Researcher: A tryptophan, flanked by another on a neighbouring strand, marks this site on a bacterial cupin domain protein. The binder is a nanobody, numbered sequentially.

Target: MSKHKTMTDRQQIAADWAARGFSCELWTDPPGQRWEGFTHATDEVVIVLEGEMEFEVEGQVHHPQPGEELFIPAGASHSARNIGGQTARWLYGYGAGHEE

Starting nanobody: QVQLQESGGGLVQAGGSLRLSCVASGRTEGLRAMVWFRQAPGKERKFVAAIHRRRTSYAESVKGRFTISRDNAKNTVHLQMNSLKPEDTAVYYCHSNLPDSWDEYWGKGTQVTVSS

Backbone model:
Amino acid sequence: MSKHKTMTDRQQIAADWAARGFSCELWTDPPGQRWEGFTHATDEVVIVLEGEMEFEVEGQVHHPQPGEELFIPAGASHSARNIGGQTARWLYGYGAGHEE
Amino acid sequence: QVQLQESGGGLVQAGGSLRLSCVASGRTEGLRAMVWFRQAPGKERKFVAAIHRRRTSYAESVKGRFTISRDNAKNTVHLQMNSLKPEDTAVYYCHSNLPDSWDEYWGKGTQVTVSS
Repeated sequence: MSKHKTMTDRQQIAADWAARGFSCELWTDPPGQRWEGFTHATDEVVIVLEGEMEFEVEGQVHHPQPGEELFIPAGASHSARNIGGQTARWLYGYGAGHEE
Repeated sequence: QVQLQESGGGLVQAGGSLRLSCVASGRTEGLRAMVWFRQAPGKERKFVAAIHRRRTSYAESVKGRFTISRDNAKNTVHLQMNSLKPEDTAVYYCHSNLPDSWDEYWGKGTQVTVSS
């Protein structure tokens, strides 16, 4: 997938999420990078733009396709893992009331 | 444009400790996670530890022995490496990126050698 098309998809997703009250930020994870066992007080949405990601939410494992939205409820324990052999890029958005 | 510079590597005996530092300079506002990777000769580069805000993540092989921390005032991330083993011998690289671009930033690396 070209860098140009993926950047355009990001802009469209950000606008869609903003209309729904979600922020939109990019994660860039080189092969092997992972984040384990996090929680937060607001709902979260994620979309993979490129690469192969595994998300675990409350013990359930998900492998969303590029462009497929995954919803992570407020308070849910979750992990994000780059399981592919190339850099993964994915978007995440937090709903209103998110505190860092 | 962001530059990352690692320091603190060296030769240490097994069981010893080292503290690595990575200093970010340039247009550093908004840098995402600061991440350590390592690469042993002839091997692929492997994830070691990451920090973003108050969140940390560790490779299983280093949990309990390595601690990542960040000093935002100095744009510096540290990796405290305790109970070092010969298997920890590698070039250690610092990595980060900005949320507004596809670019990845890597340091030039610092050599850590653990002798038995």

Modeller: Every structure and outcome here is computed, with nothing measured in a lab.

Researcher: The first trial is N97S in CDR3. Asn97 touches target Thr28 and hydrogen-bonds to its backbone. Would predicted binding be worse or better?

Modeller: Much better, so this becomes the parent, the best design so far. Serine still touches Thr28 but loses the hydrogen bond. The contacts don't explain the gain; perhaps a smaller side chain fits more easily.

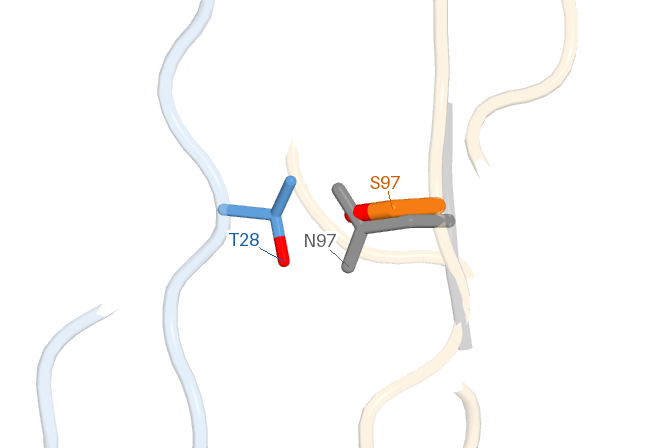
N97S beside target Thr28, with the old side chain gray, the new one orange and target residues blue. Here and below, any dashes link polar atoms that lie close in one sampled model; some don't hold up in repeat predictions, and the text doesn't count them.

Researcher: Glu104 in CDR3 touches target Thr28, hydrogen-bonds to Thr87 and forms a salt bridge with Arg89. What's the predicted effect of E104Q?

Modeller: Strongly negative, with no reliable binding arrangement. Glutamine has nearly the same shape, so the lost charge probably matters.

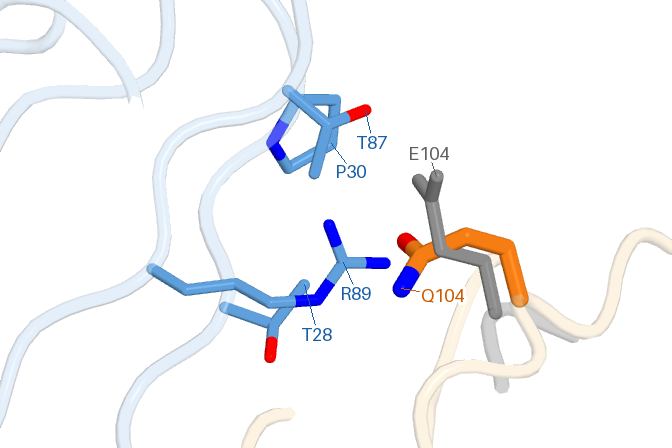
E104Q with target Thr28, Thr87 and Arg89.

Researcher: What is expected from E104S, replacing that same glutamate?

Modeller: It is expected to diminish binding sharply, again leaving the placement uncertain. Serine offers neither charge nor reach toward target Arg89. Glu104 stays.

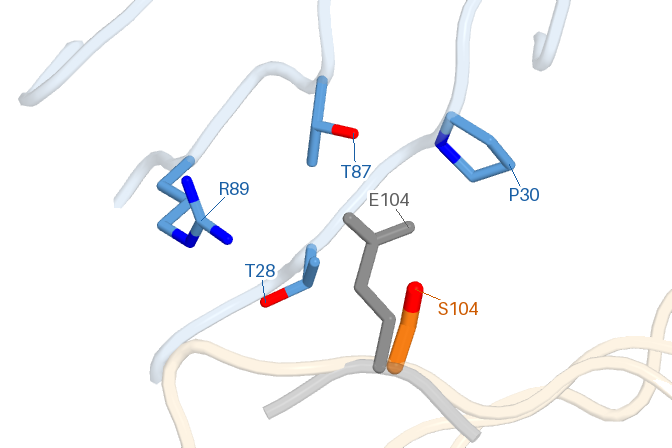
E104S with target Thr28, Thr87 and Arg89.

Researcher: The backbone of Pro99 in CDR3 hydrogen-bonds to target Arg10. In what direction, if any, would P99R move predicted binding?

Modeller: It stays about level, and the parent stands. Arginine keeps that bond and adds a salt bridge to target Glu25. An exposed ion pair may barely repay the cost of shedding water.

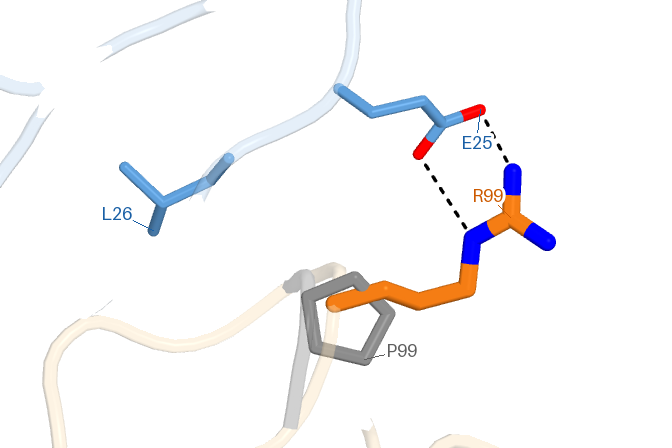
P99R near target Glu25 and Leu26.

Researcher: Take V35I, Y58V and E104G. Val35 in CDR1 rests against target Gln33, Tyr58 in CDR2 has no lasting contact, and Glu104 pairs with target Arg89. Worse or better, as modelled?

Modeller: Far worse, with no dependable placement. Losing Glu104 could suffice, given the earlier trials, so the other substitutions can't be judged.

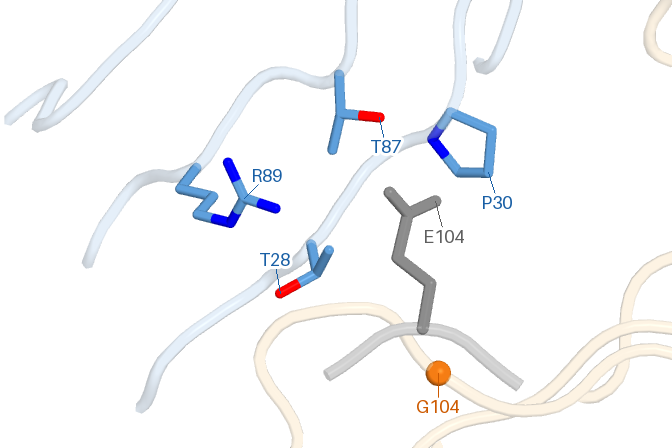
E104G with target Thr28, Thr87 and Arg89.

Researcher: Ser57 in CDR2 touches target Trp35 and hydrogen-bonds to the Arg34 backbone. Binder Tyr58 makes no steady contact, and Asp103 grazes target Lys3. What's the computed effect of S57Y, Y58F and D103W?

Modeller: Strongly negative, and no clear complex emerges. Tyrosine may crowd the strand that serine lies against, though no substitution is isolated.

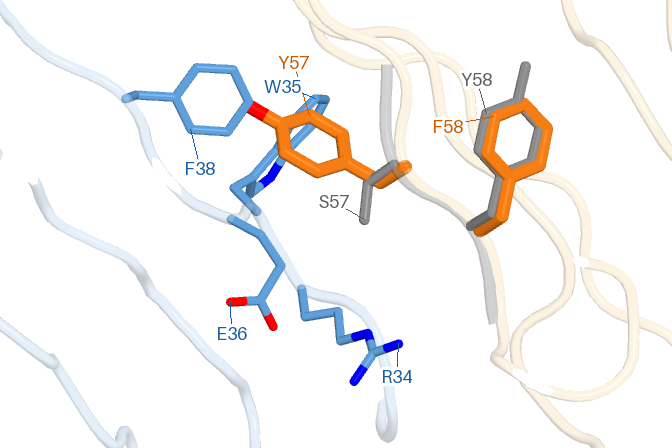
S57Y and Y58F laid onto the parent's pose, near target Arg34, Trp35 and Glu36.

Researcher: Arg53 in CDR2 just brushes target Glu100. What should R53M do?

Modeller: It is expected to have little effect, and isn't kept. Methionine finds no steady partner, suggesting that the arginine's charge contributes little here.

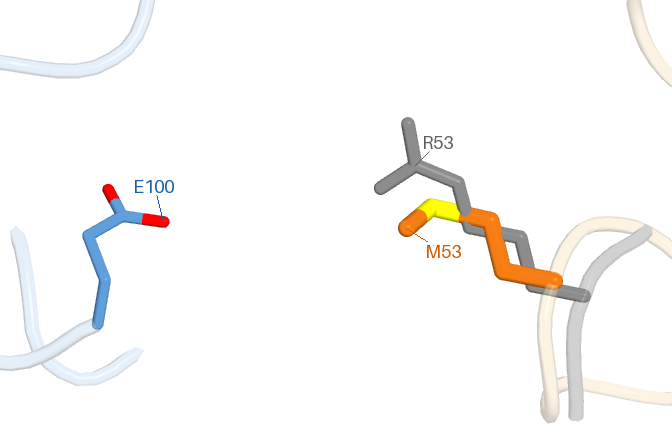
R53M near target Glu100.

Researcher: Arg32 in CDR1 lies against target Trp27 and hydrogen-bonds to the Leu26 backbone. In CDR2, His52 touches target Trp27 and Trp35, and Arg55 touches Trp35 and Phe38. Which way do R32V, H52Y and R55F move the prediction?

Modeller: Downward. Val32 keeps only the Trp27 contact, Tyr52 meets both tryptophans, and Phe55 retains only Phe38. The lost contacts or the extra bulk at 52 might be responsible.

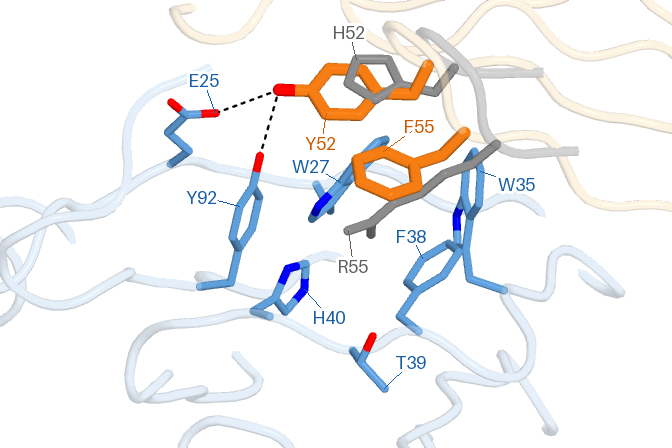
H52Y and R55F with target Trp27, Trp35 and Phe38.

Researcher: Now R32K, R53I and S57N. Arg32 and Ser57 bond to the target backbone at Leu26 and Arg34, while Arg53 skims target Glu100. Would modelled binding be worse or better?

Modeller: Much worse. Lys32 touches target Trp27, pairs with Glu25 and hydrogen-bonds to Tyr92. Ile53 has no regular partner, and Asn57 bonds to the target's Glu36 backbone instead. The new bonds don't explain the drop, but enlarging residue 57 is again a suspect.

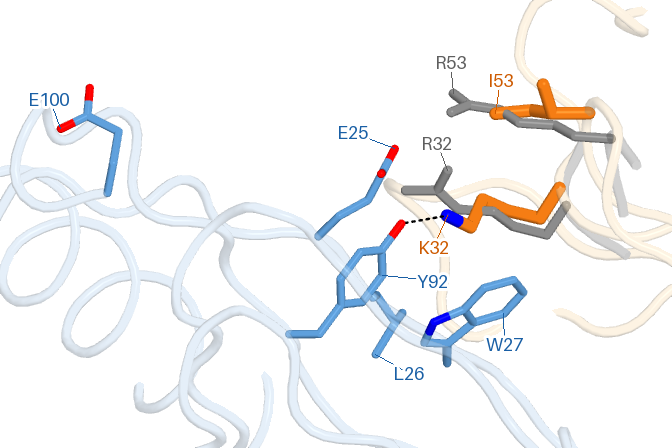
R32K and R53I with target Glu25, Trp27, Tyr92 and Glu100.

Researcher: What's the predicted effect of R32M alone, given Arg32's contacts with target Leu26 and Trp27?

Modeller: Neutral, so the parent is unchanged. Methionine loses the hydrogen bond but still covers Trp27, suggesting that a nonpolar contact is enough.

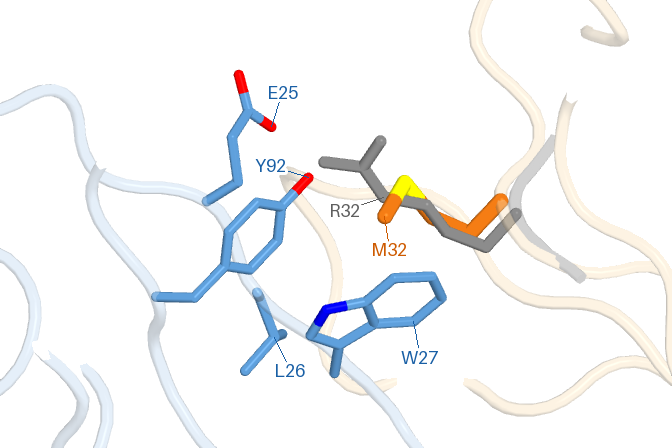
R32M with target Leu26 and Trp27.

Researcher: In CDR3, Asp100 grazes target Arg10, and Ser101 grazes Leu26. Binder Trp102 nestles among target Lys3, Thr6, Met7, Leu26, Leu49, Glu50 and Arg89, hydrogen-bonding to Glu50 and, through its backbone, Arg89. What is expected of D100S, S101D and W102F?

Modeller: They are expected to diminish binding. Ser100 and Asp101 make only glancing contacts. Phe102 keeps the Arg89 bond and gains Arg10, but loses Lys3, Leu49 and Glu50. It may fill the pocket less well, though its neighbours could share the blame.

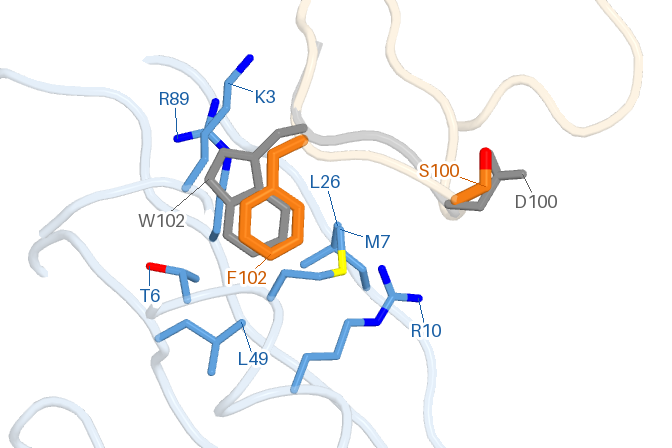
W102F and D100S with target Met7, Arg10, Leu26, Leu49 and Arg89.

Researcher: Where does W102D, replacing that same pocket tryptophan, take predicted binding?

Modeller: Steeply downward, with no trustworthy placement. Aspartate gives up the ring's packing and may be too short to compensate through target Arg89.

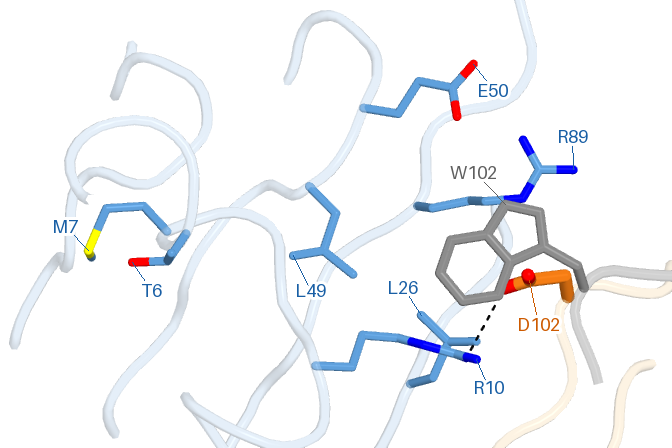
W102D with target Met7, Leu26, Glu50 and Arg89.

Researcher: Consider R32I, R55Y and W102E. Arg32 meets target Leu26 and Trp27, Arg55 meets target Trp35 and Phe38, and Trp102 fills its pocket. Is the prediction worse or better?

Modeller: Better, and this is the new parent. The nanobody shifts. Ile32 lies on target Trp27, while Tyr55 covers Gly37 and Phe38 and hydrogen-bonds to the Thr39 backbone. Glu102 keeps only its Arg89 contact. Binder His52 moves from target Trp27 to Phe38, and Ser57 now bonds to the Glu36 backbone. The new seating may make the pocket dispensable, but the credit belongs to the combination.

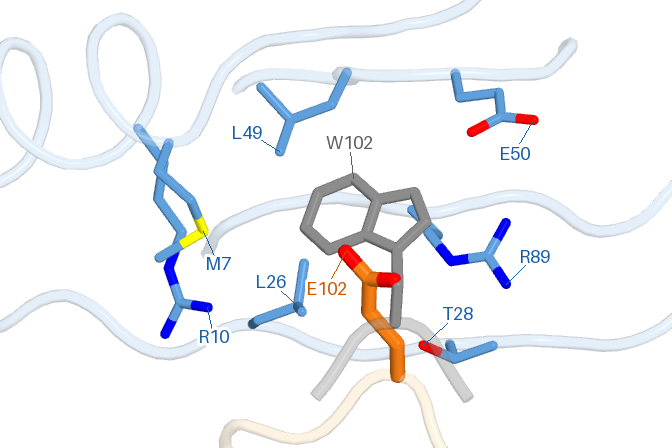
W102E with target Leu26, Thr28 and Arg89.

Researcher: Ala33 in CDR1 sits against target Trp27 and Trp35, Ser57 holds the target's Glu36 backbone, and Leu98 in CDR3 brushes target Trp27. What's the modelled effect of A33I, S57T and L98V?

Modeller: Strongly negative. Ile33 still touches both tryptophans, but Thr57 loses the hydrogen bond and Val98 has no stable contact. Binder Ile32 also leaves target Trp27, and Tyr55 loses its Thr39 bond. Branched side chains at 33 or 57 may prise the surfaces apart.

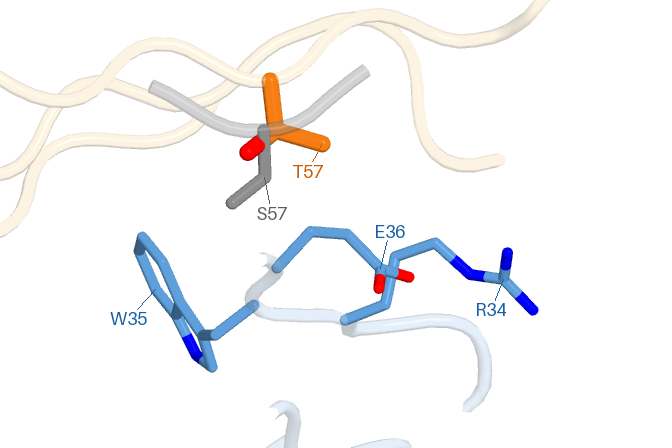
S57T with target Arg34, Trp35 and Glu36.

Researcher: In this parent, Arg53 touches target Glu100, Tyr55 spans target Gly37 to Thr39, and Pro99 rests on target Trp27. What is expected from R53K, Y55D and P99L?

Modeller: They are expected to diminish binding greatly. Lys53 keeps Glu100, Leu99 touches Glu25 instead of Trp27, and Asp55 retains only Phe38. Binder His52 and Ser57 slip back toward their earlier contacts, perhaps because the tyrosine was supporting the shifted arrangement.

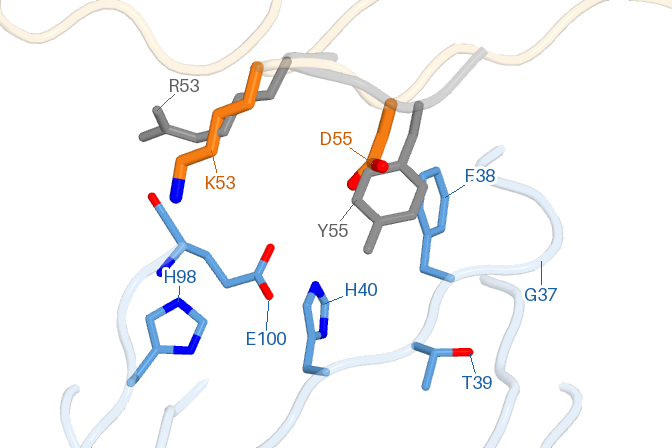
Y55D and R53K with target Gly37, Phe38, Thr39 and Glu100.

Researcher: Val35 touches target Gln33, and Pro99 touches target Trp27. Binder Asp100 now forms a salt bridge with target Arg10 and bonds to the Leu26 backbone. In what direction would V35T, P99L and D100N move predicted binding?

Modeller: Upward, and all are kept. Thr35 adds a hydrogen bond to target Gln33, and Leu99 lies across Glu25, Trp27 and Tyr92. Asn100 keeps the Leu26 bonds and hydrogen-bonds to both Arg10 and Glu25; a neutral amide plausibly suits a spot between opposite charges. No single substitution can claim the gain, and P99L also appears in the preceding trial's drop.

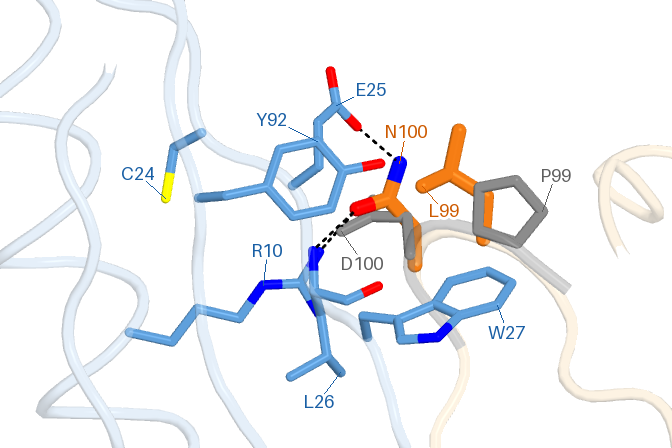
D100N and P99L with target Arg10, Glu25, Leu26, Trp27 and Tyr92.

Researcher: Which design is best overall?

Modeller: That one, carrying R32I, V35T, R55Y, N97S, P99L, D100N and W102E. Its interface is confidently modelled, and its predicted binding is far better than the starting design's.

Final nanobody: QVQLQESGGGLVQAGGSLRLSCVASGRTEGLIAMTWFRQAPGKERKFVAAIHRRYTSYAESVKGRFTISRDNAKNTVHLQMNSLKPEDTAVYYCHSSLLNSEDEYWGKGTQVTVSS

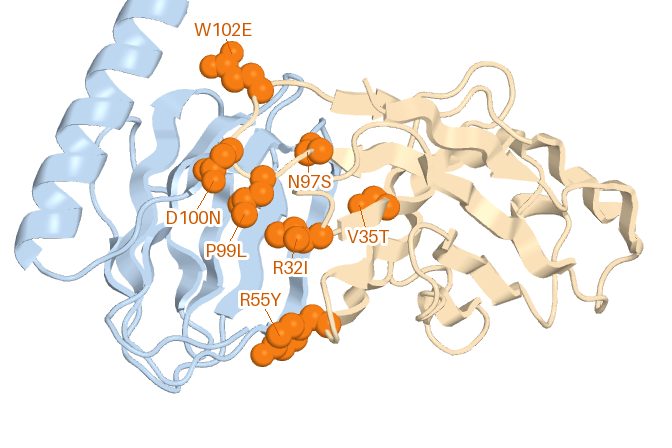
The final complex, with the target pale blue, the binder pale orange and changed side chains as orange spheres.

Researcher: What does this target want from a binder?

Modeller: The predictions favor nonpolar cover for target Trp27 and Trp35, supplied by binder Ile32, Ala33, Ala50 and Leu99, with His52 alongside. Framework aromatics Phe37, Phe47 and Trp106 cover the target's stretch from Pro30 to Arg34. Small serines suit binder positions 57 and 97, and glutamate suits 104, near target Thr87 and Arg89.

Within combinations, they also favor tyrosine at binder position 55 against target Phe38, threonine at 35 facing Gln33, asparagine at 100 between Arg10 and Glu25, and glutamate at 102, which ends up forming the salt bridge with Arg89.

They argue against replacing binder Glu104 or placing aspartate at 102 and, less certainly, against enlarging residues 33 and 57 or giving up Tyr55. An added salt bridge alone is no promise of stronger predicted binding.